# Fitting a nanobody to an archaeal ArsR family regulator

A lysine stood out on one helix of the target, an ArsR family transcriptional regulator from Archaea. Its long hydrocarbon stem offered a surface for packing, and its charged tip could donate hydrogen bonds.

Target sequence: MKKGRPIKSEIRQNVVEILHYIPKAYGYELYKVYVAIFPKVTLRSIYYHLKKGVDLGEFQVNKVEKEKGNYSWGGEAEKIYYALGPNAKPTGNDRVKEYVESKKQQ

Starting nanobody sequence: QVQLQESGGGLVQAGGSLRLSCTTSGRTSSISALSWFRQAPGEEREFVGAINVATGIAYYADSVKGRFTISRDNAKNTFYLQMNSLKTEDTAVYYCAAVDSSSSSSYYVKVYWGQGTQVTVSS

Nothing was measured in a laboratory: every structure was computed, and every outcome was judged from the predicted interface. Residues are numbered sequentially along each chain, not by an antibody scheme.

In the starting model, the binder's CDR3 loop lay against that lysine, Lys51, and nearby target residues Arg44, Tyr47, Val54 and Asp55. The binder's framework met the target strand running from Gln60 to Glu65. Each round made substitutions in the parent sequence, meaning the best design up to that point.

## 1. Positions 52 and 107

Asparagine 52 to aspartate in CDR2 was paired with tyrosine 107 to phenylalanine in CDR3. In this variant, the predicted interaction with the target was greatly weakened. Binder Asn52 had only grazed target Gly57, while binder Tyr107 had rested on target Arg44 and Tyr47. The variant could not be placed reliably, and the effects of the added charge and the missing hydroxyl could not be separated. The starting design remained the parent.

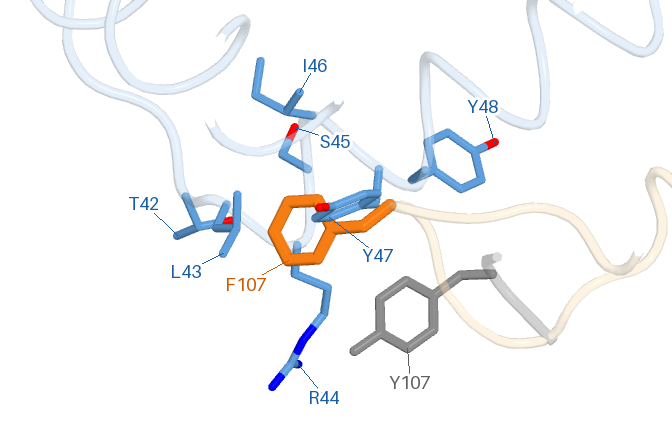
Tyrosine 107 to phenylalanine is overlaid on the earlier pose, with the old side chain gray, the new one orange, and target residues including Arg44 and Tyr47 blue. Each close-up shows one of several predicted models, with close polar atoms joined by dashes; only those that persist from model to model count as bonds in the text.

## 2. Positions 59 and 101

Tyrosine 59 to isoleucine in CDR2 and serine 101 to glutamate in CDR3 sent predicted binding far below the parent's, and both were dropped. Binder Tyr59 had covered target Gln60 and Pro86. Binder Ser101 had nestled among target Lys51, Val54 and Asp55, hydrogen bonding to the aspartate's backbone. No dependable pose emerged, so charge repulsion from Asp55 and loss of the aromatic surface were only candidate explanations.

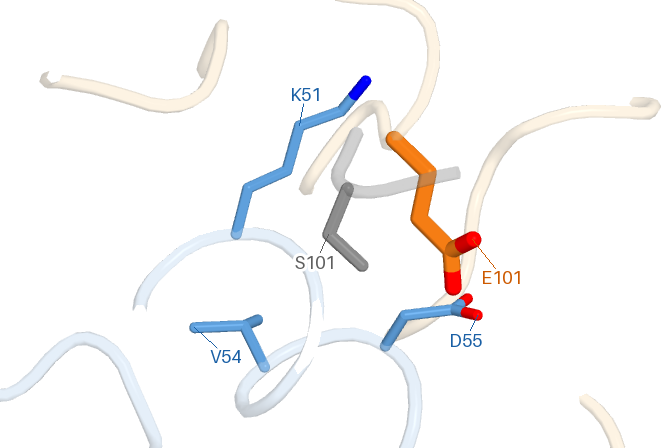
Serine 101 to glutamate is overlaid on the earlier pose beside target Lys51, Val54 and Asp55.

## 3. Positions 103 and 104

With serine 103 to glutamine and serine 104 to glutamine in CDR3, the modelled binder fell far short of the parent, which was retained. The backbone of binder Ser103 had hydrogen bonded to target Lys51, which binder Ser104 merely brushed. Longer side chains may have disturbed the loop's shape, but the variant's placement was too uncertain to tell.

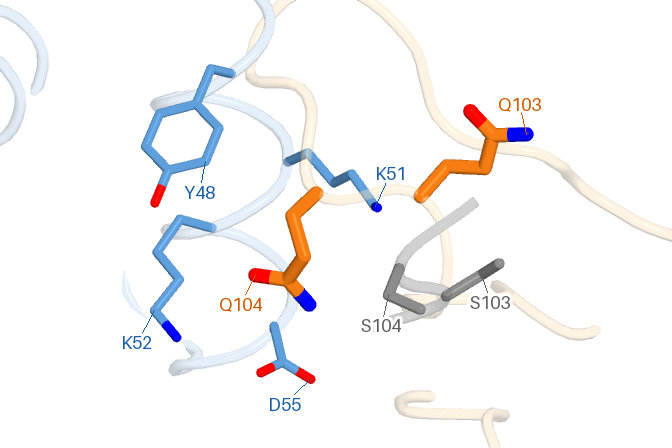
Serines 103 and 104 to glutamine are overlaid on the earlier pose near target Lys51 and Asp55.

## 4. Position 33

With alanine 33 to glutamine applied in CDR1, binding was predicted to be enhanced. The alanine had made no consistent contact, whereas the glutamine reached target Gln60 and Val61 and hydrogen bonded to the Val61 backbone. An amide suits the exposed peptide groups of a strand, and this one probably anchored the loop. Binder Ile57 also settled onto target Pro86, and binder Val99 onto target Val61. This variant became the parent sequence.

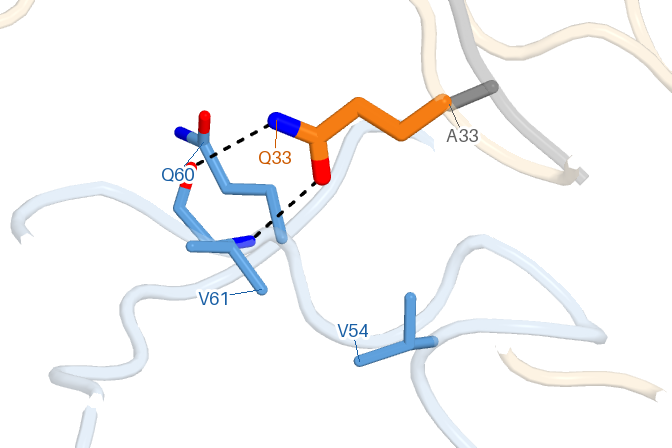
Alanine 33 to glutamine is shown with target Val54, Gln60 and Val61.

## 5. Position 109

Valine 109 to tyrosine in CDR3 came out far behind the parent in the prediction and was discarded. The valine had touched target Lys51, Val54 and Ile80. The tyrosine added target Leu50 and Tyr82 and a hydrogen bond to the Lys51 backbone. Other contacts shifted in both directions, with binder Gln33 losing target Gln60 and binder Ser101 losing its bond to target Asp55. The bulky ring may have won its own contacts by displacing its neighbours.

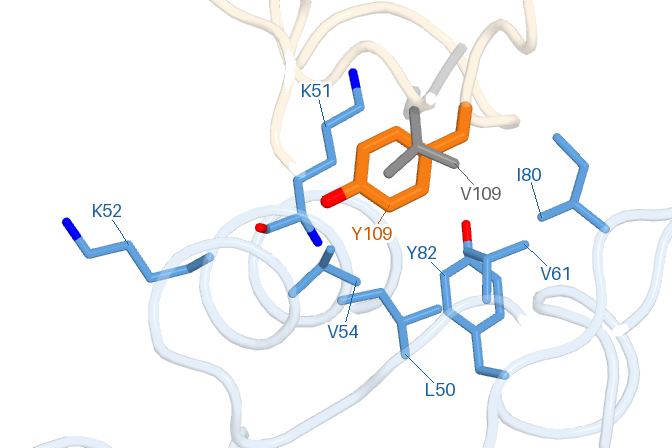
Valine 109 to tyrosine is shown among target Leu50, Lys51, Val54, Ile80 and Tyr82.

## 6. Positions 101 and 102

Serine 101 to threonine with serine 102 to isoleucine, both in CDR3, had a favorable effect on computed binding. Binder Thr101 stayed against target Val54 and Asp55, now hydrogen bonding to the aspartate's side chain instead of its backbone. Binder Ile102 gave up the serine's contact with that aspartate.

Elsewhere, binder Ser32 gained a bond to target Asp55 and binder Asn52 to the backbone of target Val54, although CDR3 lost some contact with target Lys51 and Arg44. A better polar fit around Asp55 was plausible, but neither substitution could be credited alone. Both were carried forward.

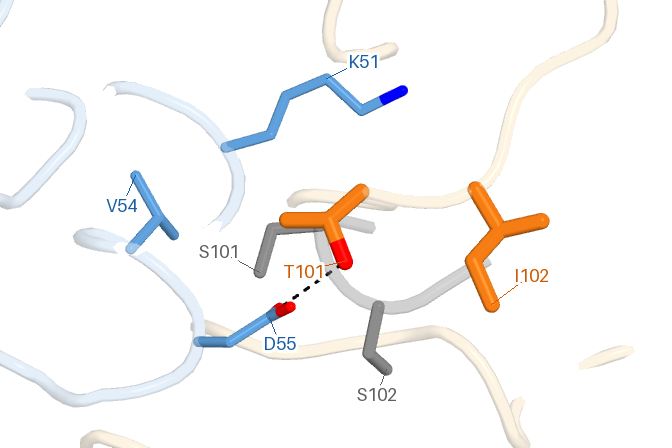
Serine 101 to threonine and serine 102 to isoleucine are shown with target Lys51, Val54 and Asp55.

## 7. Position 111

In the valine 111 to lysine variant, the modelled interaction was severely weakened, so valine stayed. This CDR3 residue had only skimmed target Val64, Glu78 and Ile80. A lysine might have been expected to pair with the glutamate, yet no convincing complex formed. A long, charged side chain may have been poorly suited to this partly hydrophobic spot.

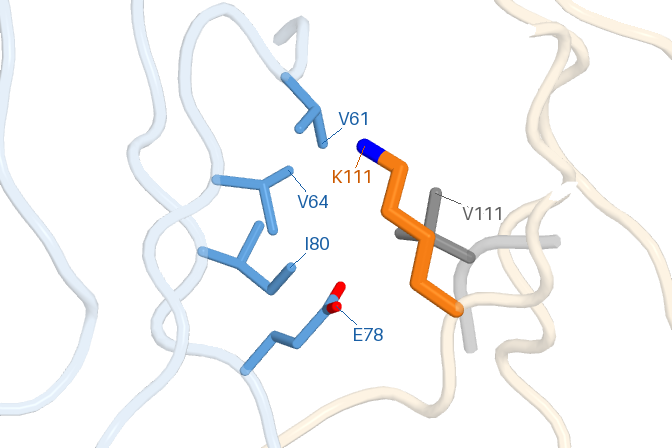
Valine 111 to lysine is shown near target Val64, Glu78 and Ile80.

## 8. Position 33

Glutamine 33 to methionine took predicted binding sharply down from the parent's and was rejected. Methionine has a similar reach but lacks the amide that had bonded to the backbone of target Val61. Although the variant had no trustworthy pose to inspect, the result suggested that length alone was insufficient here.

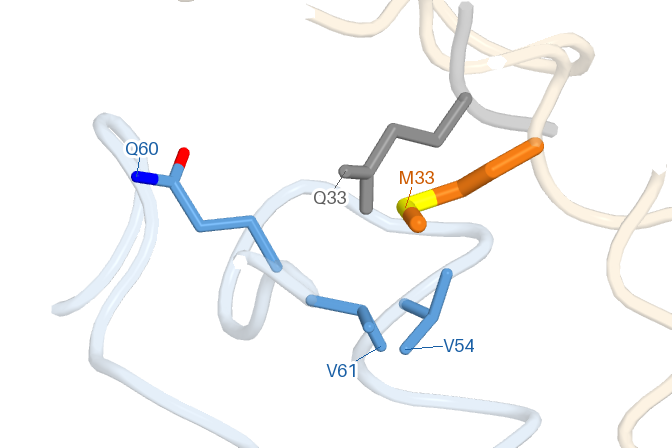
Glutamine 33 to methionine is shown beside target Gln60 and Val61.

## 9. Position 52

With asparagine 52 to leucine in place, the binder was predicted to underperform the parent. The leucine leaned on target Gly57 but could not reproduce the asparagine's hydrogen bond to the backbone of target Val54. Binder Ser32 also lost its bond to target Asp55. New bonds from binder Gln33 to the target backbone at Val54 and Phe59 apparently did not compensate, and asparagine was kept.

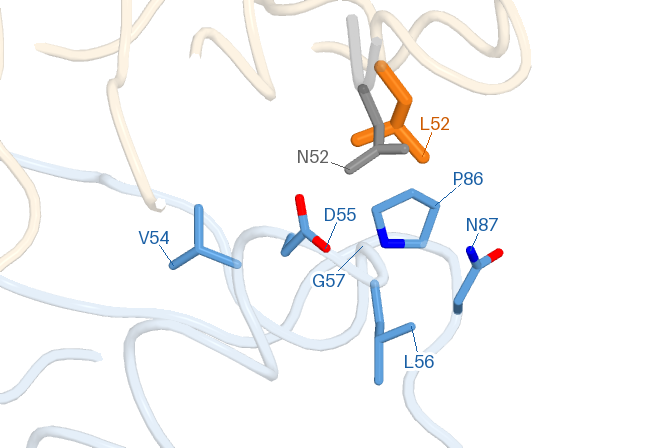
Asparagine 52 to leucine is shown with target Val54, Asp55 and Gly57.

## 10. Positions 106 and 108

With serine 106 to aspartate and tyrosine 108 to methionine applied in CDR3, predicted binding was roughly maintained. Binder Ser106 had lightly touched target Lys51, and the aspartate formed a salt bridge with target Arg44. The methionine kept the tyrosine's contact with target Tyr47 and added target Ile80. Exposed salt bridges often barely repay the cost of shedding water, which may have applied here. The parent was unchanged.

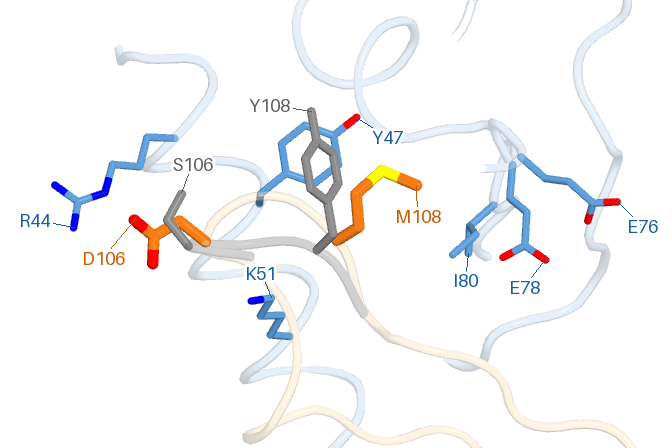
Serine 106 to aspartate and tyrosine 108 to methionine are shown with target Arg44, Tyr47 and Ile80.

## 11. Positions 33 and 99

Glutamine 33 to arginine, together with valine 99 to isoleucine in CDR3, was computed to finish far behind the parent, and neither was kept. Both original residues had contacted target Val61. Enlarging them together may have crowded that strand, but without a credible pose the cause remained unresolved.

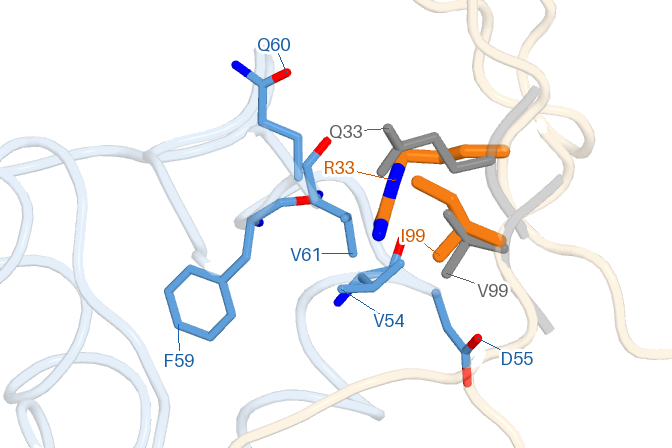
Glutamine 33 to arginine and valine 99 to isoleucine are overlaid on the earlier pose near target Gln60 and Val61.

## 12. Position 111

Valine 111 to glutamate was strongly unfavorable for predicted binding and was set aside. As with lysine, no reliable complex emerged. The valine's faint contacts with target Val64, Glu78 and Ile80 did not explain such sensitivity. Since both charges fared badly, valine may have been supporting the conformation of CDR3 itself.

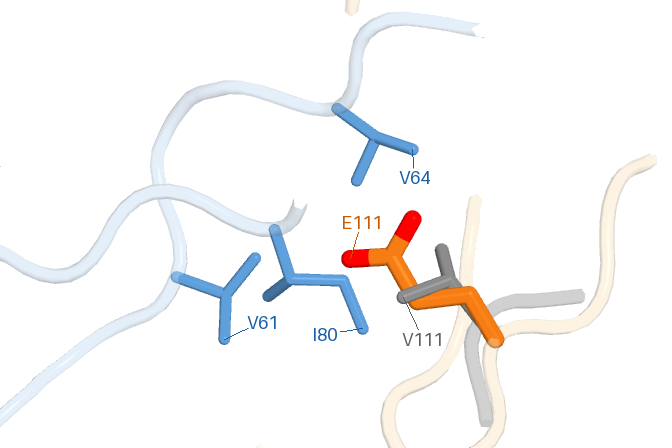
Valine 111 to glutamate is shown near target Val61, Val64 and Ile80.

## 13. Positions 101 and 109

In the variant combining threonine 101 to asparagine with valine 109 to glutamine, the computed interaction was weakened. Binder Asn101 still bonded to target Asp55, but its packing moved from target Val54 and Asp55 to Lys51, whose backbone it also bonded. Binder Gln109 left target Ile80 for Lys51 and Tyr82, hydrogen bonding to the latter. The new polar contacts perhaps could not replace the close fit of the smaller, branched residues. The parent stood.

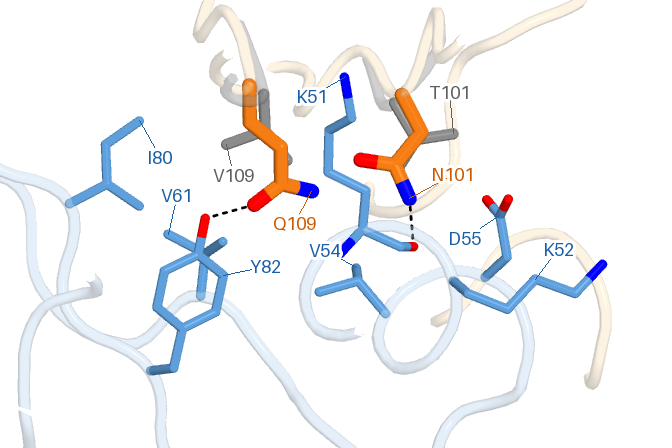
Threonine 101 to asparagine and valine 109 to glutamine are shown with target Lys51, Asp55, Ile80 and Tyr82.

## 14. Positions 32 and 109

Serine 32 to asparagine in CDR1 and valine 109 to isoleucine brought modelled binding steeply down, and both were dropped. Binder Asn32 kept the serine's bond to target Asp55 but lost target Val54. Binder Ile109 spread from target Ile80 onto Lys51 and Tyr82, while binder Tyr107 slipped from target Tyr47 to Tyr48. Extra bulk at position 109 may again have shifted the loop, though the asparagine could also have contributed.

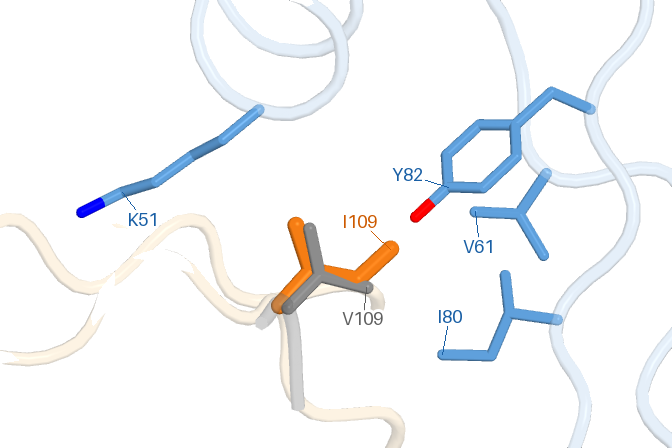
Valine 109 to isoleucine is shown among target Lys51, Ile80 and Tyr82.

## 15. Position 32

With serine 32 to isoleucine in place, the binder appeared to match the parent in the prediction, and serine was retained. The isoleucine still lay against target Val54 and Asp55 but made no hydrogen bond, and binder Thr101 lost its hold on both residues. Added packing of binder Val109 on target Lys51 and binder Val111 on target Ile80 may have compensated. The bonds to Asp55 therefore seemed replaceable.

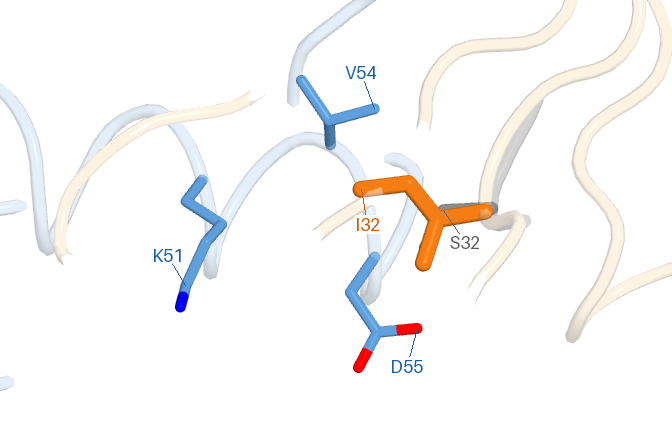
Serine 32 to isoleucine is shown beside target Lys51, Val54 and Asp55.

## 16. Positions 57 and 101

With isoleucine 57 to tyrosine in CDR2 and threonine 101 to glutamine applied, expected binding was greatly reduced, leaving the parent in place. The tyrosine met target Pro86 just as the isoleucine had. Binder Gln101 abandoned target Val54 and Asp55 for Lys51 and its backbone, and binder Ser32 lost target Asp55 too. This echoed round 13 and hinted that longer side chains fitted poorly at position 101, although neither round isolated that change.

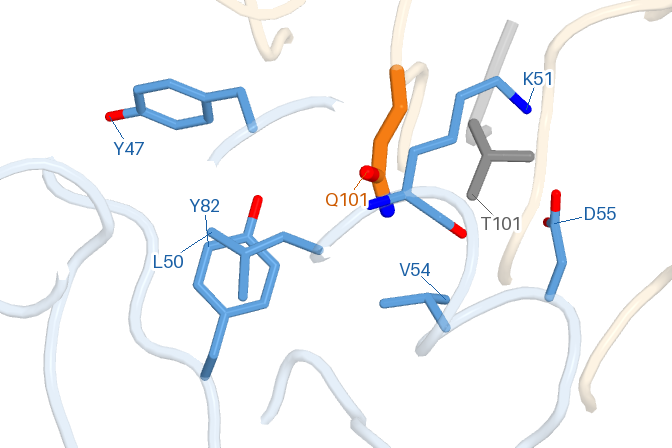
Threonine 101 to glutamine is shown with target Lys51, Val54 and Asp55.

## 17. Position 106

Serine 106 to isoleucine came out about level with the parent in predicted binding and was not adopted. A marginal contact with target Lys51 gave way to packing against target Arg44. As in round 10, reaching this flexible arginine brought no evident benefit.

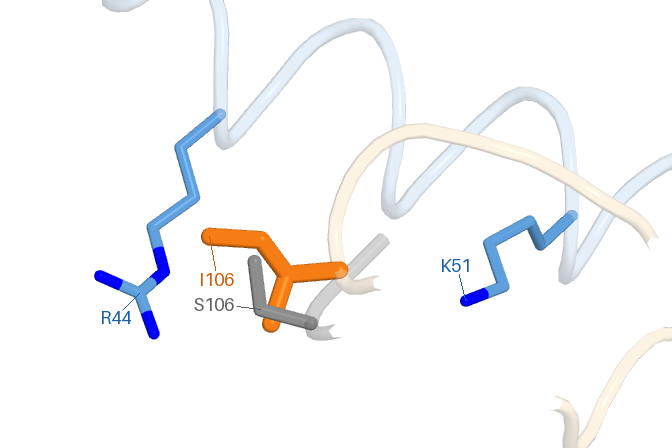
Serine 106 to isoleucine is shown with target Arg44 and Lys51.

## 18. Position 55

Threonine 55 to tyrosine in CDR2 was essentially neutral for computed binding, so threonine remained. It had scarcely reached target Leu56 and Asn87, whereas the ring rested on Leu56. This contact probably lay too near the rim of the interface to matter much.

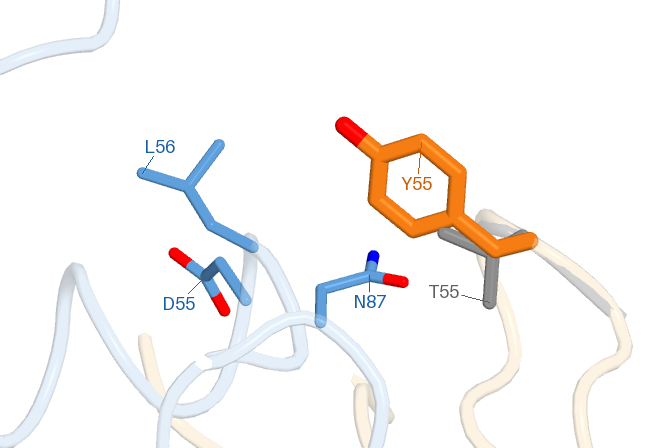
Threonine 55 to tyrosine is shown near target Leu56 and Asn87.

## 19. Position 108

In the tyrosine 108 to glutamate variant, the predicted interaction was strengthened. The glutamate preserved the contact with target Tyr47, extended to target Ile80 and Tyr82, and hydrogen bonded to Tyr82. The backbone of binder Tyr107 gained a bond to target Lys51, and binder Val109 met target Tyr82. Methionine had also reached Ile80 in round 10, within a pair that brought no gain, so the carboxylate's bond to the phenolic hydroxyl was the likelier advantage. The substitution was kept.

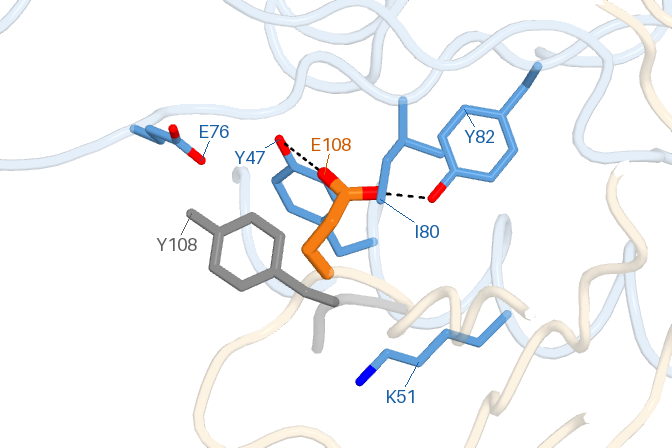
Tyrosine 108 to glutamate is shown among target Tyr47, Lys51, Ile80 and Tyr82.

## The resulting design

The round 19 variant was the best overall, with predicted binding far better than at the start. It carried alanine 33 to glutamine, serine 101 to threonine, serine 102 to isoleucine and tyrosine 108 to glutamate.

Final nanobody sequence: QVQLQESGGGLVQAGGSLRLSCTTSGRTSSISQLSWFRQAPGEEREFVGAINVATGIAYYADSVKGRFTISRDNAKNTFYLQMNSLKTEDTAVYYCAAVDTISSSSYEVKVYWGQGTQVTVSS

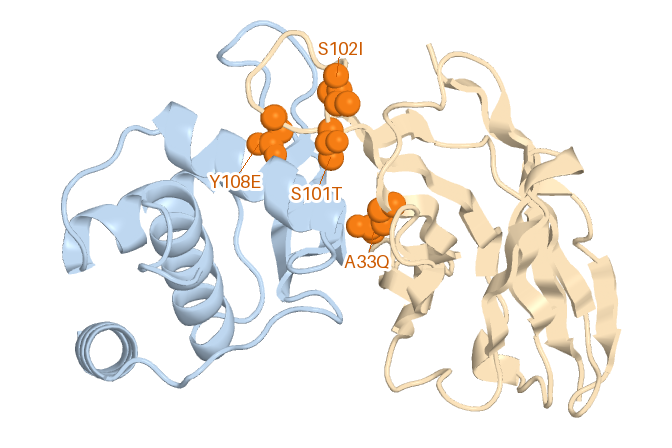
The whole final complex is shown with the target pale blue, the binder pale orange and the substituted side chains as orange spheres.

## What this target wants from a binder

The predictions favored polar side chains that reached specific partners. These were glutamine at binder position 33 for the backbone of target Val61, asparagine at 52 for the backbone of target Val54, and glutamate at 108 for target Tyr82.

They also favored compact residues in CDR3: threonine at 101, introduced with isoleucine at 102, against target Val54 and Asp55, valine at 109 against target Ile80, and valine at 111. Around these, binder Tyr107 lay on target Arg44 and Tyr47 and binder Tyr59 on target Gln60, though neither was varied alone. Framework aromatics, never varied, covered target Asn62 and Val64.

Binder positions 55 and 106 tolerated larger side chains without predicted gain, as did position 32 with isoleucine. The models disfavored either charge at 111, hydrophobic replacements for the amides at 33 and 52, and bulk at 109, and paired substitutions cast doubt on longer residues at 101. Extra contacts alone were a poor guide, since several variants gained them and still lost predicted affinity.